Biochemist: The target is an HTH arsR-type domain-containing protein from Formimonas warabiya.

Target sequence: MFASLGNQTRLHVVEFLSRGPASVREIAEGVGIKQSITSQHLAVLQHAGITVCRREGQQHYYSLRGPRIVQILQLAEEFYELNRENLNHLWEGESE

Starting minibinder: SKRRLREMAQFIFGLLIMADSKEELKEIAKLVEKLKNKVKSEDYKKRLEEAIKILLESDDINAAIAFAAGEMLEIYYELEEEENQ

Here is the predicted structure of the unmutated complex.
């Protein structure tokens, strides 16, 4: 479960989609937010290249562009949680 | 090392996906600046500079996040490709 940073809702949308394609309604219900807010997060994710949208029957379904997105985000979240007090030190020793 | 640069890009990408305020974007831009100063490629430097400008100057937070996150993800994949050569 993604936790502990500003807008965790966008991460919850990604996590929900890791289980399979879903409509805006299904995502909103699964995450516990309004459909309008869900659509805003999906627009950011789609523009960033994280999700794709396909029509299946009468519904539009969103899915992750590939399986590696979850791995990329999970590692970044874990790294942030372990290092949030010392972020500056993490980067300073690597100048050469 | 290219592995270190890729890890910096991955970390910045995750922060951008989690961000929700101008204050967070300003802090993330500082990290993008550090990555920019470490990469050697002029192509990467130009793309990172544009991302910094958008993060600091855009009035549309969501558009800024999407642009910078997209660039960071692309640079992440390109650095990964370079590692495997």

Structural biologist: All structures and binding outcomes here are predictions from modeling, not measurements.

Biochemist: Are Q10L, F11Y and G14Y, in the binder's first helix, likely to make it stickier toward the target?

Structural biologist: Yes, likely much stickier, so this variant becomes the parent. G14 hardly reaches the target, whereas Y14 lies against its L11, A76, E77 and Y80. L10 trades a hydrogen bond to the target's I72 backbone for nonpolar contact with L75 and A76, and Y11 adds the target's L90. Filling the space at 14 plausibly helps, though the replacements share the credit.

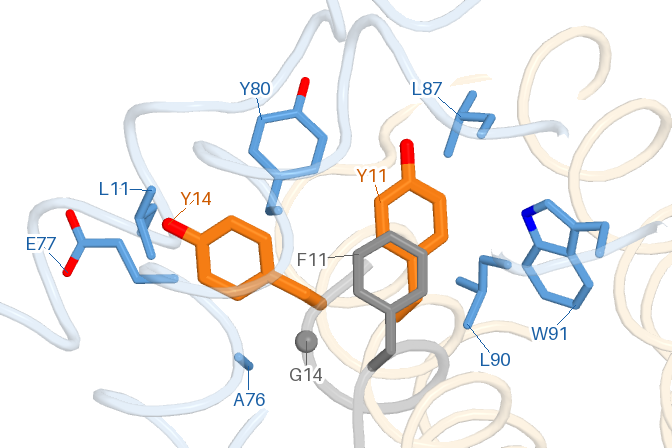
F11Y and G14Y, old side chains gray and new ones orange, with the target's L11, A76, E77, Y80 and W91 in blue. Only one of the repeated predictions is pictured each time, with dashes for its possible hydrogen bonds; some don't hold up in repeat predictions, and the text doesn't count them.

Biochemist: Are Y14L, plus E24M and K38R in helix 2, expected to increase affinity?

Structural biologist: No; a decrease is expected. L14 keeps the tyrosine's neighbors, and R38 gains hydrogen bonds to the target's backbone, but M24 loses glutamate's hold on the target's L5 and G6. That loss, or the missing ring at 14, may outweigh the gains.

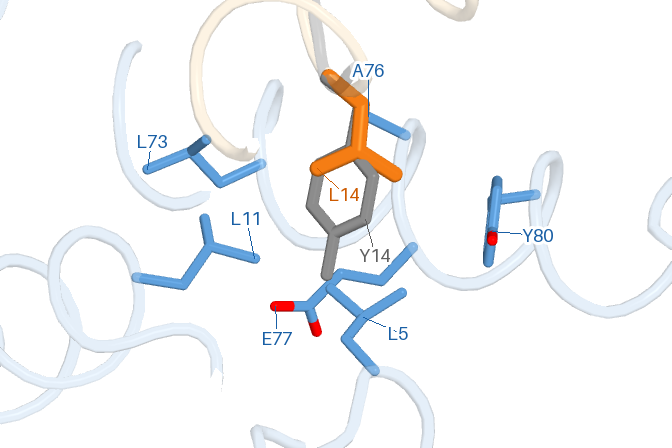
Y14L with the target's L5, L11, A76, E77 and Y80.

Biochemist: How does binding shift, if at all, with Y14F, E27D in helix 2 and E80D in helix 4?

Structural biologist: It is predicted to shift downward. F14 keeps the same partners, and D80 still pairs with the target's R68. The shorter D27 no longer reaches the target's F2, a possible cause alongside the lost tyrosine hydroxyl.

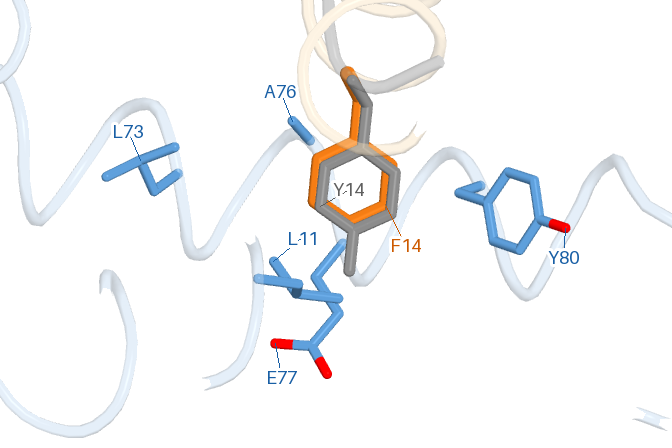
Y14F with the target's L11, A76, E77 and Y80.

Biochemist: Is a variant with Y14K, L15K and E27G likely to be stickier?

Structural biologist: No, likely far less sticky. K14 forms a salt bridge with the target's E77 but leaves A76. The target's F2 loses both L15 and E27, and K15 only grazes its Y80. An ion pair seems poor compensation for that nonpolar contact.

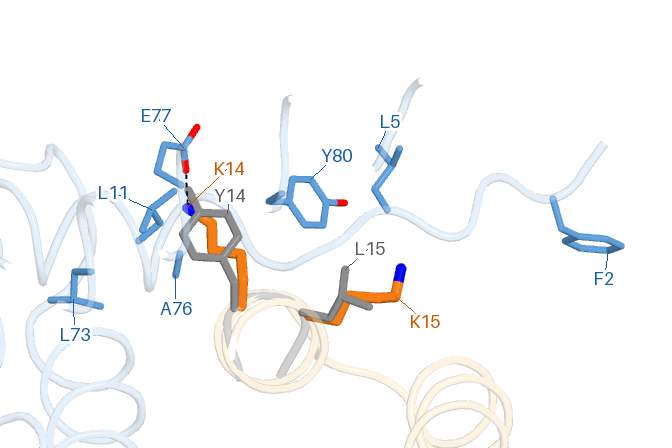
Y14K and L15K with the target's F2, A76, E77 and Y80.

Biochemist: Should we expect higher affinity from R4E, E7R, L10Q and Y14G, all in helix 1?

Structural biologist: No; a large decrease is expected. Positions 10 and 14 revert to their starting residues, vacating the tyrosine's site, and R7 makes little contact with the target's F79. E4 also gives up a hydrogen bond to the target's H89 backbone and sits near its E94, where like charges probably repel.

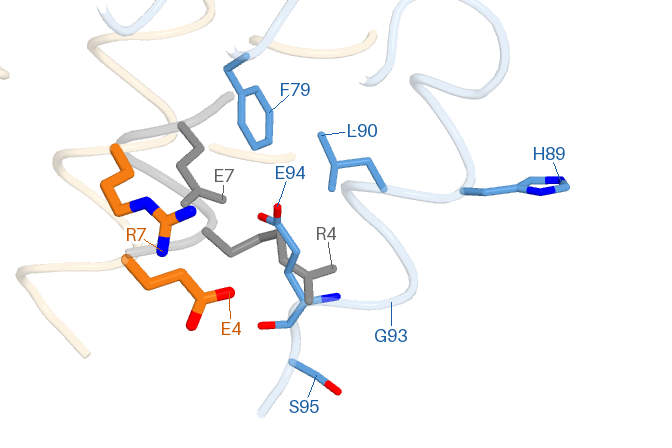
R4E and E7R with the target's F79, H89, L90 and E94.

Biochemist: Which way does binding move with Y14F, E80R and the loop replacement D20T?

Structural biologist: Sharply downward, by prediction. F14 again keeps its neighbors, but T20 drops the hydrogen bond to the target's N7, and R80 turns a salt bridge with the target's R68 into a meeting of positive charges. Those changes may explain why this Y14F variant fares worse than the earlier one.

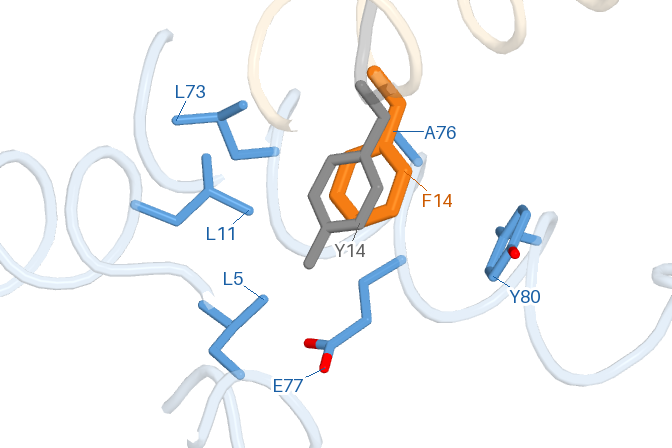
Y14F beside the target's L11, A76, E77 and Y80.

Biochemist: Would L15F, I17Q and E24T make the binder stickier?

Structural biologist: No, likely much less sticky. Q17, at the end of helix 1, keeps its backbone hydrogen bond to the target's R10 but leaves I50, a nonpolar neighbor presumably ill suited to an amide. F15 loses the target's F2, and T24 has no lasting contact.

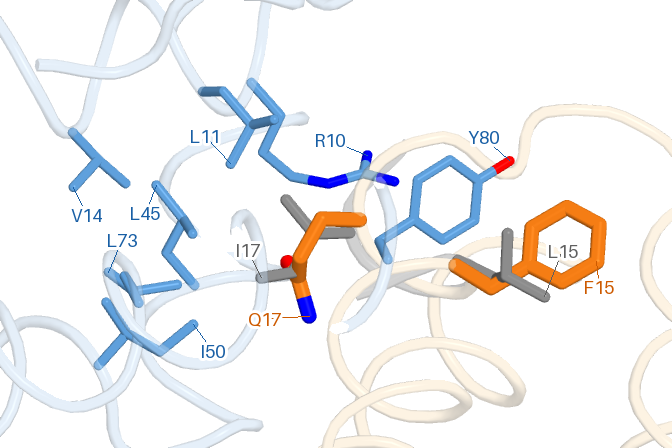
I17Q and L15F with the target's R10, L11, I50 and Y80.

Biochemist: Is affinity expected to rise with R4I, E7R, Y14K and, in helix 4, Y77F?

Structural biologist: No; it is expected to fall. R7 and F77 keep their predecessors' partners, while I4 exchanges its old contacts for the target's E96. K14 pairs with the target's E77 but leaves L11, and the binder's L15 and M18 slip off the target's Y80. Lysine seems to support this patch less well than tyrosine.

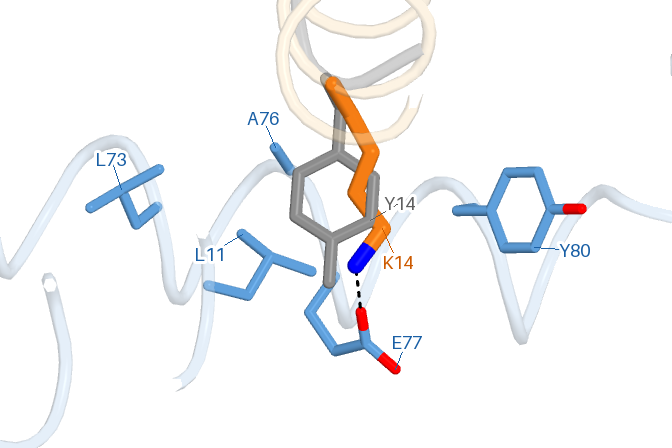
Y14K with the target's L11, A76, E77 and Y80.

Biochemist: How does binding shift with I12F, I17V and, in helix 2, L31F?

Structural biologist: The predicted shift is downward. F12 and F31 both touch the target's W91, and F31 adds L87, but the binder's Y11 loses W91, perhaps through crowding. The smaller V17 also falls short of the target's I50.

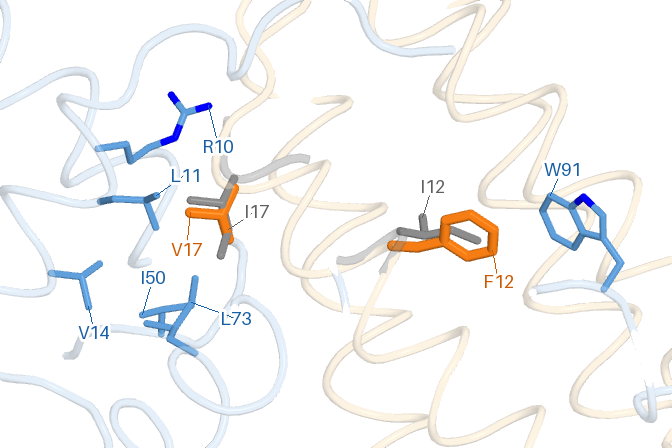
I17V and I12F with the target's R10, L11, I50 and W91.

Biochemist: Are Y11F, E24D and, in helix 4, N62D likely to make it stickier?

Structural biologist: Yes, likely stickier, and this is the new parent. F11 keeps the target's F79, Y80, L87, L90 and W91 and adds N83 and R84. D24 retreats from the target's L5, while D62 stays against its V44. A ring without a hydroxyl may sit better in that largely hydrophobic site, though Y11F isn't tested alone.

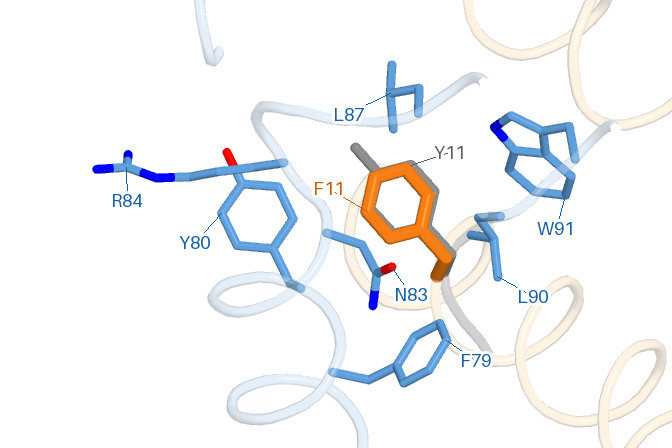
Y11F with the target's F79, Y80, N83, R84, L87, L90 and W91.

Biochemist: Are I17L, plus A63S and A66G in helix 4, expected to increase affinity?

Structural biologist: No; essentially no change is expected, and the parent stays. L17 preserves contact with the target's L11 and I50, suggesting leucine can stand in for isoleucine. G66 loosens contact with the target's V44 and H47, and S63 merely brushes H47.

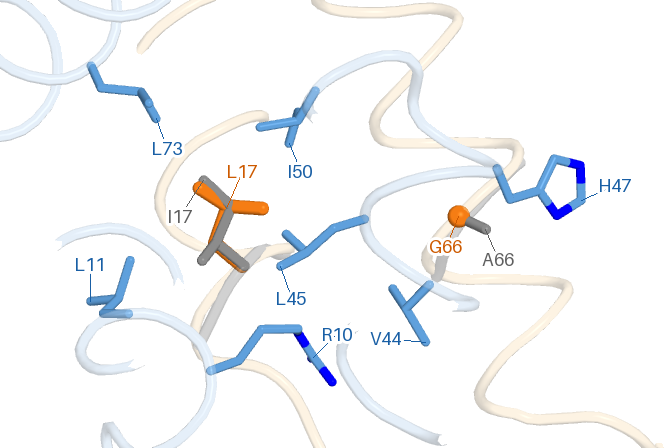
I17L and A66G with the target's L11, V44, H47 and I50.

Biochemist: What happens to binding with E7K, Y14N and L15Y?

Structural biologist: It is predicted to drop steeply. K7 still touches the target's F79, but N14 retains only A76, and Y15 loses Y80. Small, polar asparagine probably cannot cover the surface that tyrosine does.

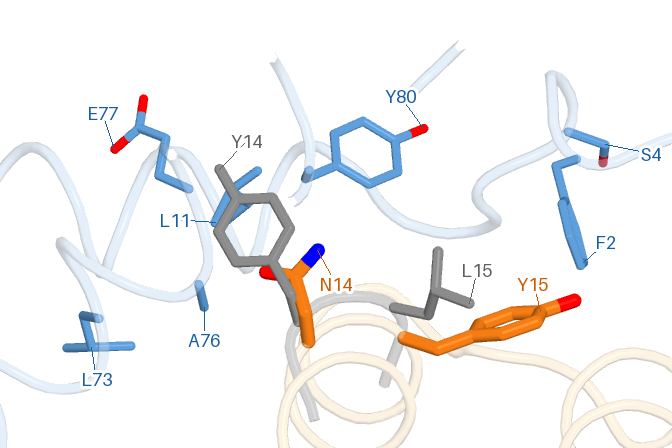
Y14N and L15Y with the target's L11, A76, E77 and Y80.

Biochemist: Is the binder likely to be stickier with R4I, E7R and D24E?

Structural biologist: No, likely about the same, so we keep the parent. I4 loses arginine's hydrogen bonds to the target's backbone and its salt bridge with E94. R7 stays on the target's F79, and E24 regains L5. Either these changes offset one another, or arginine's polar contacts matter little.

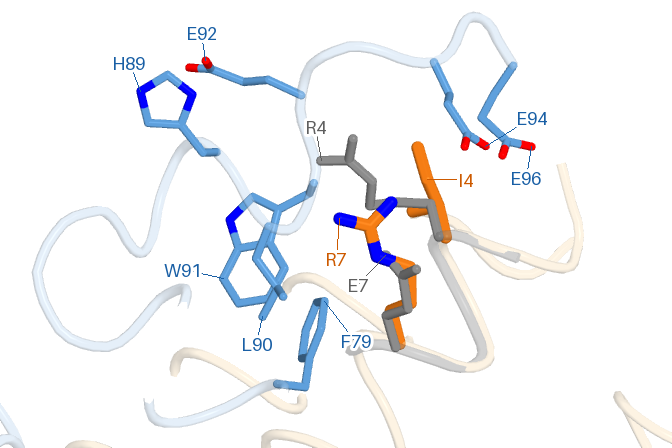
R4I and E7R with the target's F79, H89, L90 and E94.

Biochemist: Do you expect greater affinity with L16S, I17F and E80Q?

Structural biologist: No; a decrease is expected. S16, like leucine, only grazes the target's R10. F17 reaches further, to the target's V14, L45 and L73, but the binder's Y14 loses L11 and M18 loses Y80, so the bulky ring may disturb its neighbors. Q80 also reduces the salt bridge with the target's R68 to a hydrogen bond.

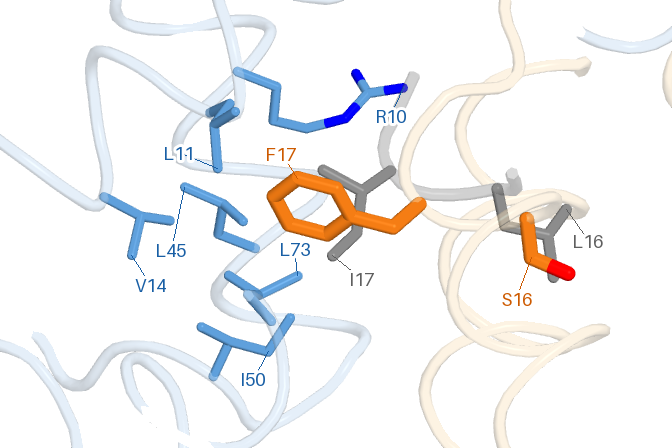
I17F and L16S with the target's R10, L11, V14, L45, I50 and L73.

Biochemist: How does binding shift with R4T, F11V, D62V and Y76F?

Structural biologist: The models shift it far downward. In helix 4, V62 and F76 keep the target's V44 and I72, respectively. T4 loses arginine's polar contacts, and V11 lets go of the target's Y80, N83, R84 and L87. Since other variants tolerate losing R4, I suspect valine underfills the site at 11.

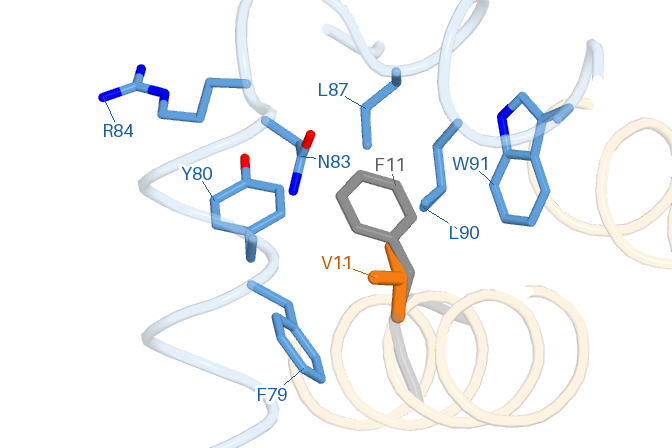
F11V with the target's F79, Y80, N83, R84, L87 and W91.

Biochemist: Are R4Q, A19I, Y77D and E80D likely to make the binder stickier?

Structural biologist: Yes, likely stickier, and this variant becomes the parent. D77 replaces a ring lying against the target's R68 and I72 with a salt bridge to R68, which D80 also engages. I19, in the loop after helix 1, adds the target's S4, and Q4 moves to its W91. Extra negative charge beside R68 and closer contact with the target's N-terminus may both contribute.

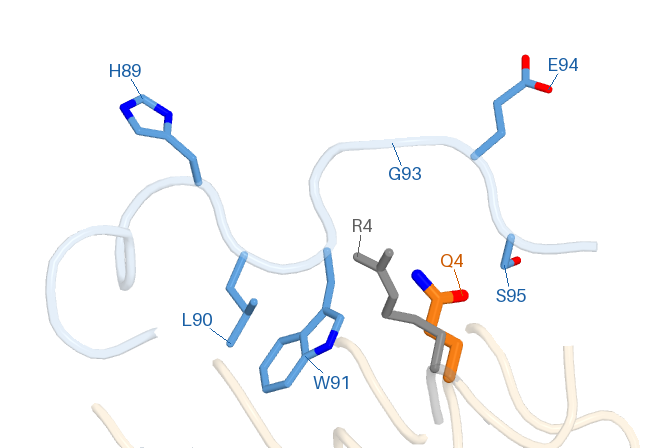
R4Q with the target's H89, L90, W91 and E94.

Biochemist: Are Y14Q, plus A69W and G70L in helix 4, expected to raise affinity?

Structural biologist: No; a large decrease is expected. Q14 loses the target's L11. W69 gains the target's L45, A48 and I50, while L70 adds little, and the binder's I17 and I19 lose I50 and S4, respectively. Tryptophan may displace useful contacts, compounding the loss of tyrosine.

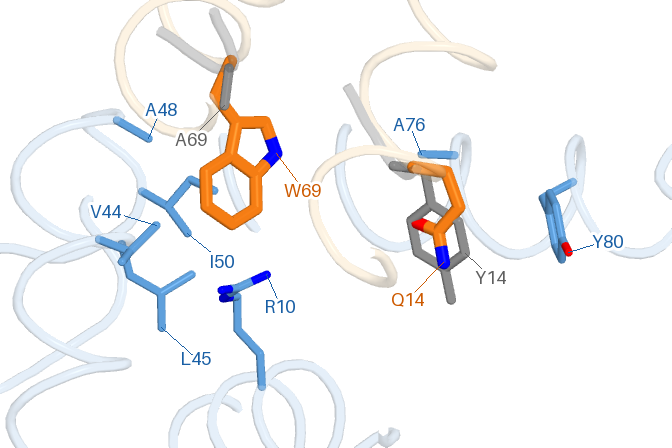
Y14Q and A69W with the target's L45, A48, I50, A76 and Y80.

Biochemist: And how does binding shift with E7G, L10M and L16I?

Structural biologist: It is predicted to shift strongly downward. G7 largely gives up the target's F79, and M10 loses its I72, while I16 keeps the backbone hydrogen bond to R10. Glycine may also destabilize helix 1, but the contacts alone don't clearly explain so large a drop.

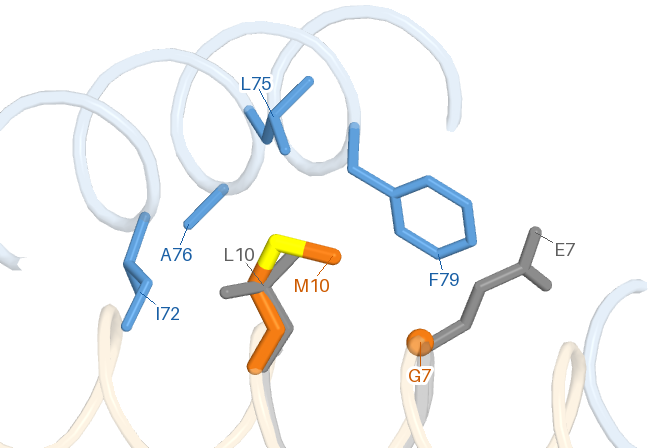
L10M and E7G with the target's I72, L75, A76 and F79.

Biochemist: Which design comes out best overall?

Structural biologist: The current parent, with a confidently modeled interface and far stronger predicted binding than the start. It carries R4Q, Q10L, G14Y, A19I, E24D, N62D, Y77D and E80D, with position 11 back at phenylalanine.

Final sequence: SKRQLREMALFIFYLLIMIDSKEDLKEIAKLVEKLKNKVKSEDYKKRLEEAIKILLESDDIDAAIAFAAGEMLEIYDELDEEENQ

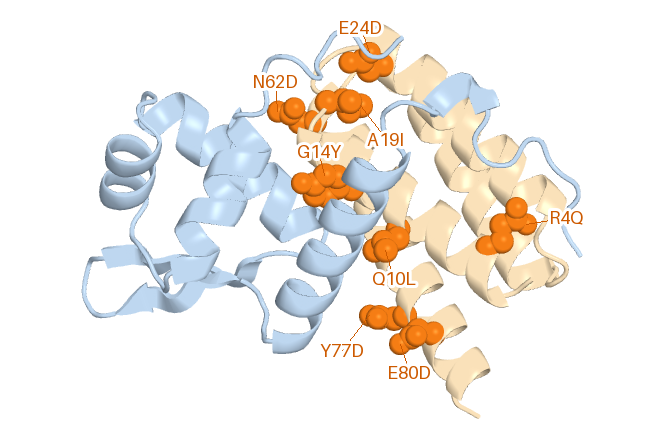
The final complex, target pale blue and binder pale orange, with side chains that differ from the start as orange spheres.

Biochemist: What does this target want from a binder?

Structural biologist: The predictions favor a hydrophobic face on helix 1: leucine at 10 against the target's I72, L75 and A76; phenylalanine at 11 among its F79, Y80, L87, L90 and W91; and tyrosine at 14 beside its L11, A76, E77 and Y80. They also favor leucine at 15 against the target's F2 and Y80, isoleucine or leucine at 17 against its I50, and acidic side chains at 77 and 80 facing its R68.

They disfavor variants that shrink 11, replace Y14 or L15, put glycine at 7 or tryptophan at 69, or bring like charges near the target's R68 or E94. Because the replacements come in groups, each of these preferences remains an inference.